# Designing a minibinder against a Tat pathway signal sequence protein

The target was a Tat pathway signal sequence protein from Sordariomyceta, possibly a single domain of it.

Target sequence: MHVANLSIVTPAQGAISWETMFLDAPLKGSSIYVGDPKPEIDDAWGDLVRYANTRVQAEDLERINRTSVPLNDAEGGFLVNLNVFHHLHCLNKIRKQLYNDYYQDWHSPSAQLEHVNHCIEYLRQVVMCNADITMQTFDWIDDYRRPWPNFKIQHECKNWDALTDWAKEHSVPSLIGPIITHPVLGVSWREDDIH

Starting binder sequence: MSKRKYDIELRLLDVEPYELRSGIYDLYTFRVYVDGKYLGKVDAILIISGDKSTLGFIIYDFVYLGELDEEDLNFVRQLEKALRRAIEQ

In silico complex, binder last:
Amino acid sequence: MHVANLSIVTPAQGAISWETMFLDAPLKGSSIYVGDPKPEIDDAWGDLVRYANTRVQAEDLERINRTSVPLNDAEGGFLVNLNVFHHLHCLNKIRKQLYNDYYQDWHSPSAQLEHVNHCIEYLRQVVMCNADITMQTFDWIDDYRRPWPNFKIQHECKNWDALTDWAKEHSVPSLIGPIITHPVLGVSWREDDIH
Amino acid sequence: MSKRKYDIELRLLDVEPYELRSGIYDLYTFRVYVDGKYLGKVDAILIISGDKSTLGFIIYDFVYLGELDEEDLNFVRQLEKALRRAIEQ
């Protein structure tokens, strides 16, 4: 099935290349993205979504019948996020909740819970929207009399490095600053004078 | 007394050229520690136009727009000052 209608209206479409790969997450496996909290895990998640904030042109938004806030730097354009980065941000938000004693910083507990609930619901919708129909198989293994699931399942995936390269090339390096101005209320991020 | 003060430590990781239509600038990447605890990485760029300078920065995996409260803004303002001081040295 051609999915051109969803992909054609995004400026990142040209950066998409596909690869066949295994999604491989065994129950007792490890990765740099999970485990007892430590700075290396935080770096891995941060690096993963580093280029979430990107710049597009008015023509890109017109194709989807939308507007976005303008960027008031010399480069111009409009602020967007590719949704996959928001999804990963949301997943990391949920992970941090598992370690709330470590990540409980400067946000109120109720604000943290509101963000986590939003993330759970949004990711539920994303999972259902994509509706992965690859098939998990099961094996008999020694000394275990129930079927054991095979977690290593082949998928067709968008090449992540290619997508990240596009995002980096269109990244907004100065988002926090006076670059975003509400048309009535003024700058969104004020630089206060000291005194 | 209503605004929390943060002890912000920056450790420089990298400086790389970053090309904008207005010119080539240095993009700084710092590791950020807040009150002794690791927060994450920040990219910062100081854009100079005539006699004025504007500091822009992005905190990796930072919650944007609809998820910022007043304490987030208080922190972000203090981080901006620390970044500017670090780059201008």

All structures and effects on binding described here were predicted by computer, and none was measured.

## The edge strand and the helix

Round 1 introduced I58N/E80Q into the binder and gave a predicted gain. I58, on the fourth strand, had rested against the target's P173 and L175, whereas asparagine hydrogen-bonded to the backbone of target R50. On the helix, E80 had made no stable contact, but Q80 lay against target E191 and hydrogen-bonded to it. Removing a negative charge near a glutamate makes chemical sense, as does offering an amide to exposed backbone, so either could have helped. Both were carried forward in the running best.

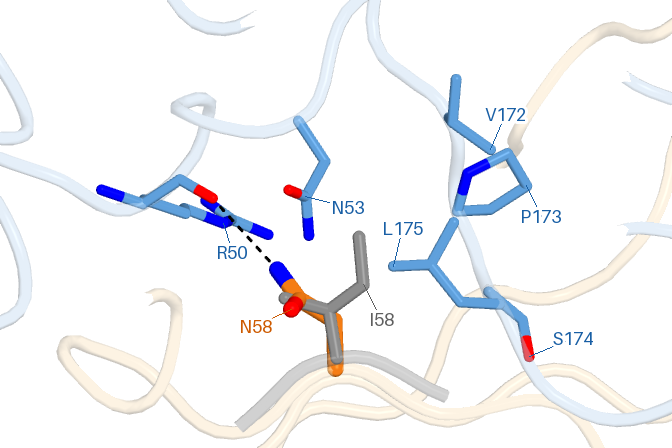
I58N near target R50, N53 and V172 to L175, with the old side chain in gray, the new one in orange and target residues in blue. Only one of the repeated predictions is pictured each time, with dashes for its possible hydrogen bonds; the text counts only contacts that most of the models share.

## The acidic patch and the W106 loop

In round 2, K41L/E71I was computed to be strongly unfavorable. K41, on the binder's third strand, had touched target D43 and formed a salt bridge with target D47, while E71 on the helix had leaned against target W106. The variant could not be placed reliably, so its contacts are unknown. Leucine cannot pair with an aspartate, which is one plausible cause.

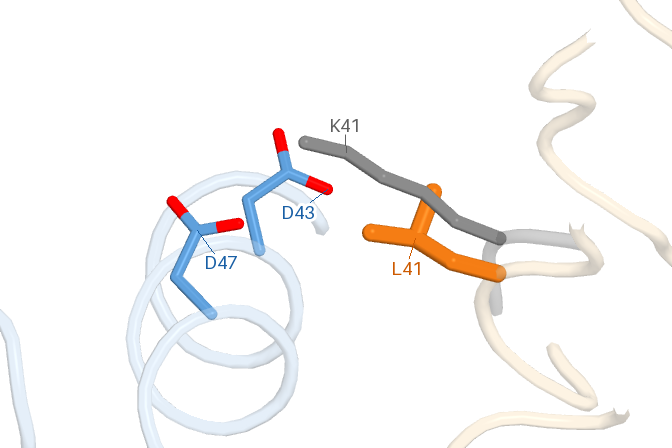
K41L with target D43 and D47.

K41R/F75R, in round 3, brought a large predicted loss. R41 kept the bridge to target D47 and reached the backbone of target D43, but it also came close to the like charge of target R50. On the helix, the binder's F75 gave up its packing against target W106 for an arginine hydrogen bond to that residue's backbone. The binder shifted, and its R21 lost its polar links to target E75. Charge repulsion, lost aromatic packing or both may have been responsible.

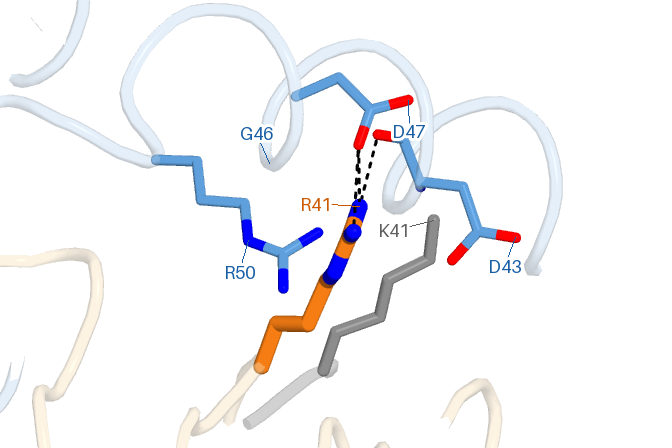
K41R with target D43, G46, D47 and R50.

## The helix against H107 and E191

Round 4 tried D72E/Q80R, which was computed to be favorable. E72 on the binder's helix did much what D72 had done, touching target W106 and hydrogen-bonding to target H107. R80 turned the neutral hydrogen bond with target E191 into a salt bridge and also reached the backbone of target R190. A long, positive side chain suits that acidic spot, though the two replacements were not tested separately.

The pose also shifted, adding contacts from binder Y6, L27 and T29 to target W106, P173 and R50, respectively. Binder N58 now hydrogen-bonded to the target backbone at V172, P173 and L175. This design became the running best.

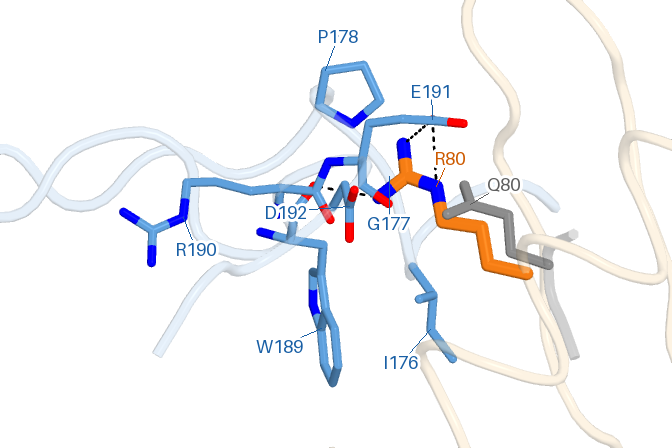
Q80R with target I176 to P178 and W189 to D192.

## The binder's loops and the neighboring strands

R21K/V63I came out essentially neutral in the round 5 prediction. In a binder loop, R21 had formed a salt bridge with target E75 and a hydrogen bond to the backbone of target A74. Lysine lost both but still lay against E75 and kept the main-chain hydrogen bond to it. In another loop, I63 touched target H89 just as valine had. The salt bridge therefore seemed dispensable in this setting, and the running best stayed as it was.

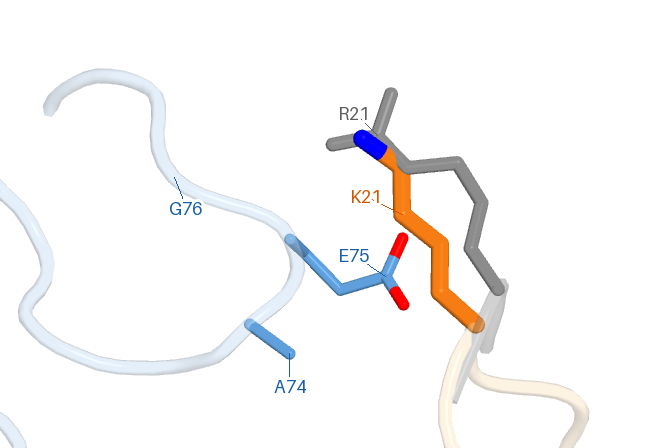
R21K with target A74, E75 and G76.

Round 6, I59Q/D61L, produced a large predicted loss. I59 on the fourth strand had made a hydrophobic contact with target I176. D61, in the following loop, had sat against target V49 and hydrogen-bonded to target H89 and N92. No dependable pose emerged for the variant. The pair put a polar group at a greasy contact and a greasy group among polar partners, and either mismatch could have been costly.

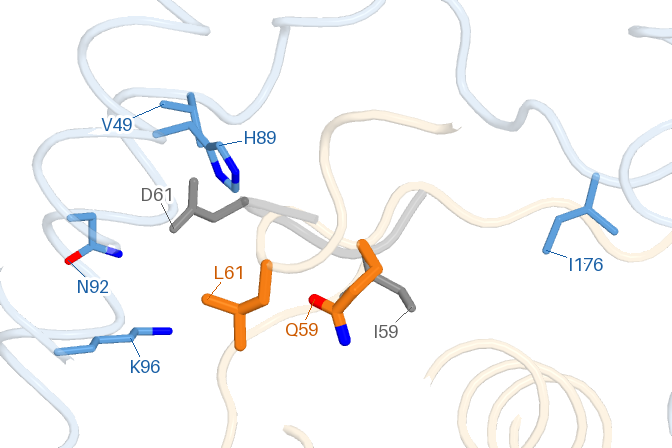
D61L and I59Q with target V49, H89, N92, K96 and I176.

## Basic residues facing the target

For round 7, R31Q/R84L was computed to be unfavorable. On the second strand, R31's salt bridge to target D43 became a neutral hydrogen bond. On the helix, R84 had paired with target E191, but leucine found no lasting partner, and nearby binder R80 lost some of its contacts too. Both replacements removed a positive charge facing a target carboxylate, the likeliest explanation.

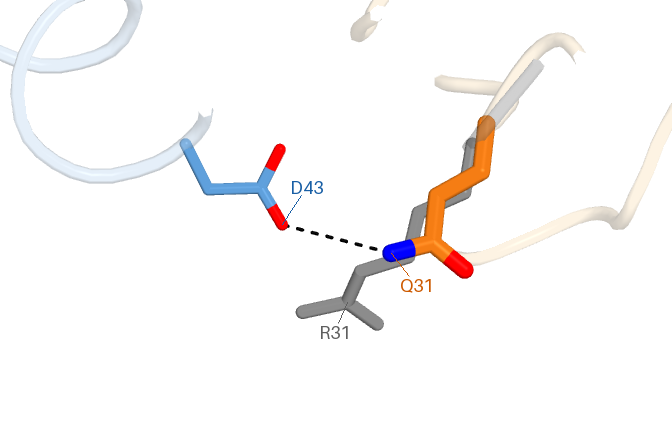
R31Q with target D43.

A predicted loss followed K37H/R84K in round 8. K37, on the third strand, had lain along target Y102 and hydrogen-bonded to its backbone, while the shorter histidine only grazed target Q104. K84 preserved the salt bridge to target E191. That points toward position 37, although lysine may not have fully matched arginine at 84, and binder T29 also lost its hydrogen bond to target R50.

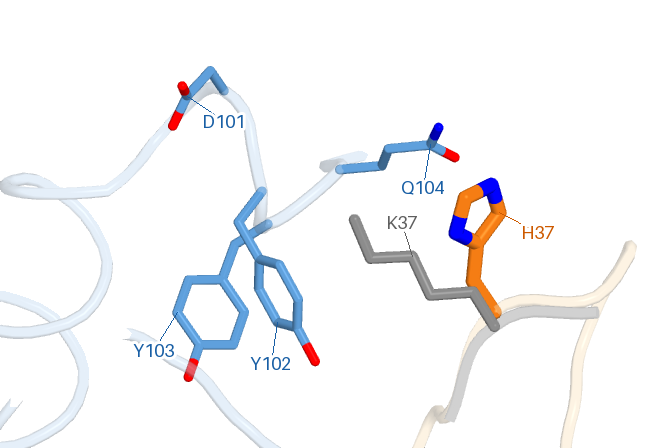
K37H with target D101, Y102, Y103 and Q104.

## The edge strand along P173 to I176

In round 9, L55S/F57L was a large predicted loss. Binder L55 had only brushed target I176 to P178, and serine likewise made little contact. L57 still touched target I176, but the backbone hydrogen bonds that F57 had made with target L175 and I176 disappeared, as did binder N58's bond to L175. Main-chain atoms survive such replacements, so the smaller side chains probably changed how the strand sat against the target.

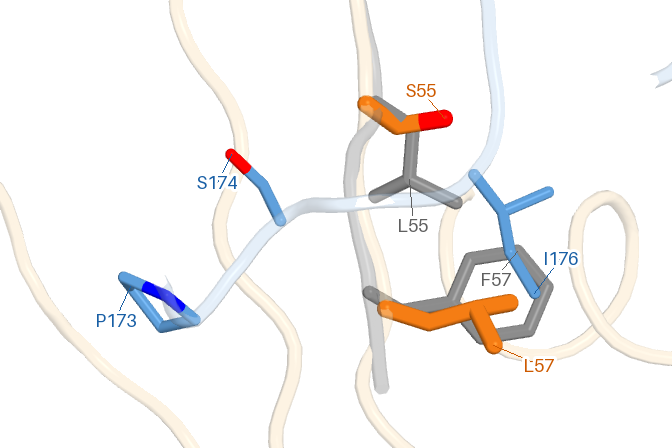
F57L and L55S with target P173, S174 and I176.

Round 10 paired N58D with E72D and was computed to be highly unfavorable. Binder N58 had been bonding to the target backbone at V172, P173 and L175, and binder E72 to target H107. The variant had no trustworthy pose. Aspartate at 72 had already worked with H107 in earlier designs, so suspicion falls on position 58. Asparagine's side chain can donate hydrogen bonds to backbone carbonyls, whereas aspartate would be expected to repel them.

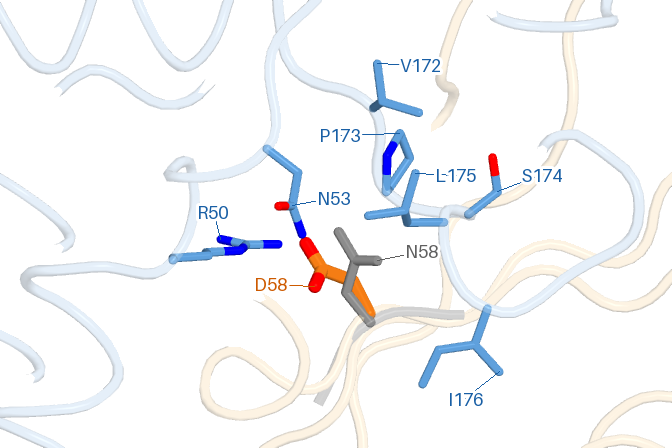
N58D, with the variant overlaid on the earlier design's pose, near target R50, N53 and V172 to I176.

## Aromatic contacts and the E75 loop

Y38R/F57Y led to a large predicted loss in round 11. On the third strand, Y38 had covered target P39, D42 and D43 and hydrogen-bonded to the last of these. Arginine made a salt bridge to that aspartate and still touched P39, but no longer covered D42. Binder Y57 stayed against target I176 yet lost the backbone pairing with L175 and I176, and the pose moved. The new salt bridge was evidently not enough to offset these changes.

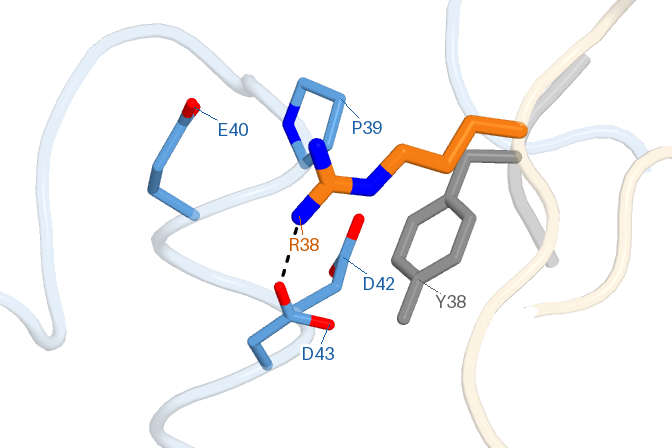
Y38R with target P39, E40, D42 and D43.

The round 12 pair, R21W/R77I, was computed to be unfavorable. Tryptophan in the binder's loop rested on target A74 but kept none of R21's contacts with target E75, and neighboring binder L20 lost touch with E75 as well. On the helix, I77 reached target D193 where R77 had had no regular partner, though a hydrocarbon offers a carboxylate little. Together with the neutral lysine variant, this suggests that keeping the loop seated on E75 mattered more than the salt bridge.

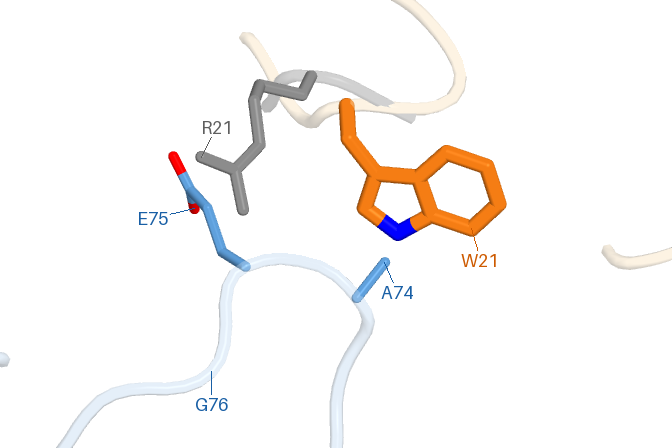
R21W with target A74, E75 and G76.

## The edge strand and its surroundings

Round 13 tested F57Y/Y64Q, with a large predicted loss. Binder Y57 again touched target I176 without the backbone pairing to L175 and I176, bonding instead to target S174. In the loop, Y64 had spanned target L175, I176 and W189, whereas glutamine reached only W189. Every variant that replaced F57 lost the same pairing, which suggests phenylalanine helped position the strand, although each carried a second replacement.

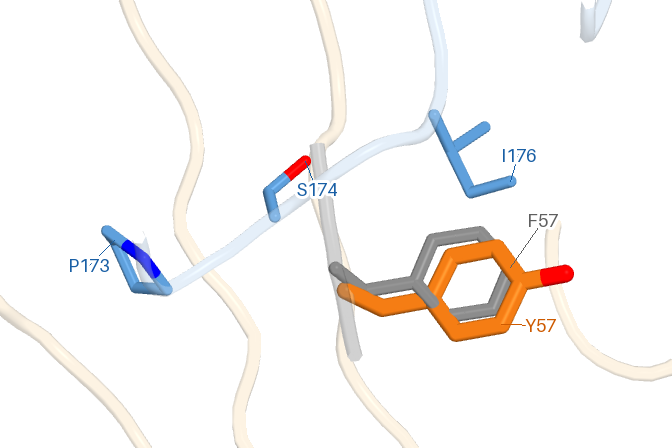
F57Y with target P173, S174 and I176.

N58S/R80F was computed to be very unfavorable in round 14. The shorter serine kept a hydrogen bond to the backbone of target L175 but not those to V172 and P173. Binder F80 lay against target R190, E191 and I194, with neither the salt bridge nor the backbone hydrogen bond of arginine. The binder shifted and lost contacts with target W106, S171 and E75. The added nonpolar surface apparently could not stand in for the lost polar anchors.

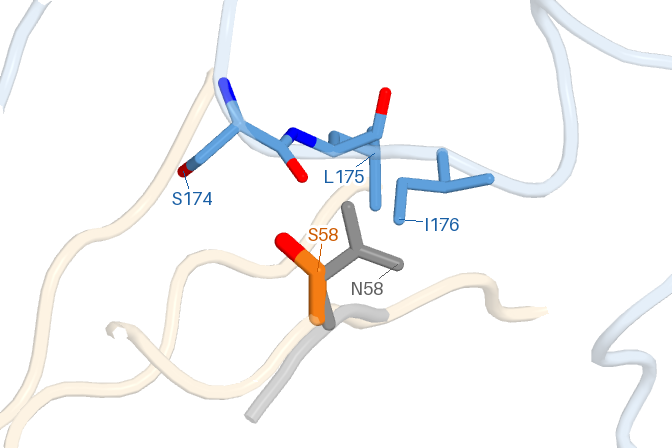
N58S, with the old binder overlaid on the new pose, near target S174, L175 and I176.

In round 15, G56Y/V63Y gave a predicted loss. G56 on the fourth strand had only skimmed the target, and tyrosine there settled against target S174, G177 and P178. Binder Y63 kept the contact with target H89 and added packing and a hydrogen bond to target H86. The only loss elsewhere was binder R80's bond to the backbone of target R190, so the contacts do not readily explain the result.

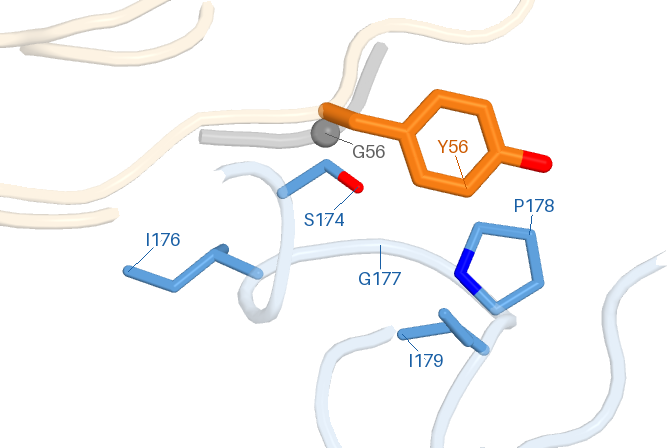
G56Y with target S174 and I176 to I179.

## What the predictions favor at this interface

The best design overall came from round 4 and differed from the start by I58N/D72E/E80R. It was a large predicted gain over the starting binder, with a confidently modelled interface.

Final binder sequence: MSKRKYDIELRLLDVEPYELRSGIYDLYTFRVYVDGKYLGKVDAILIISGDKSTLGFNIYDFVYLGELDEEELNFVRQLRKALRRAIEQ

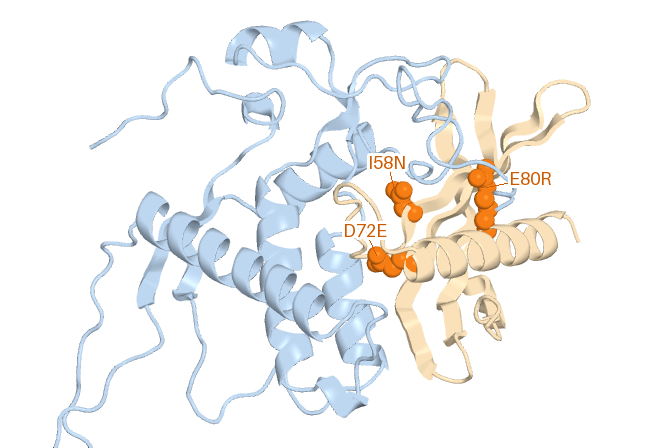
The final complex, with the target in pale blue, the binder in pale orange and side chains that differ from the start as orange spheres.

The predictions favor a binder strand that pairs with the target backbone from V172 to I176. Phenylalanine at binder position 57 and asparagine at 58 suited this best, with I59 and Y64 covering target I176. Nearby, binder D61 supplied a polar partner for target H89 and N92.

They also favor long, positive side chains facing the target's acids: binder R80 and R84 at E191, R31 at D43, and K41 at D47. Binder K37 reached the backbone of target Y102, and either arginine or lysine at 21 kept that loop on target E75. The preferred designs retained aromatic rings at binder Y38 and F75, against target P39 and W106 respectively, and an acid at 72 beside target H107.

The changes to avoid appear to be those that disturb the strand pairing, put an acid at binder position 58, replace charged anchors with hydrophobic residues, or bring a positive charge close to target R50. Extra bulk did not ensure a predicted gain even when it added contacts. Since replacements always came in pairs, these preferences for individual positions remain inferences.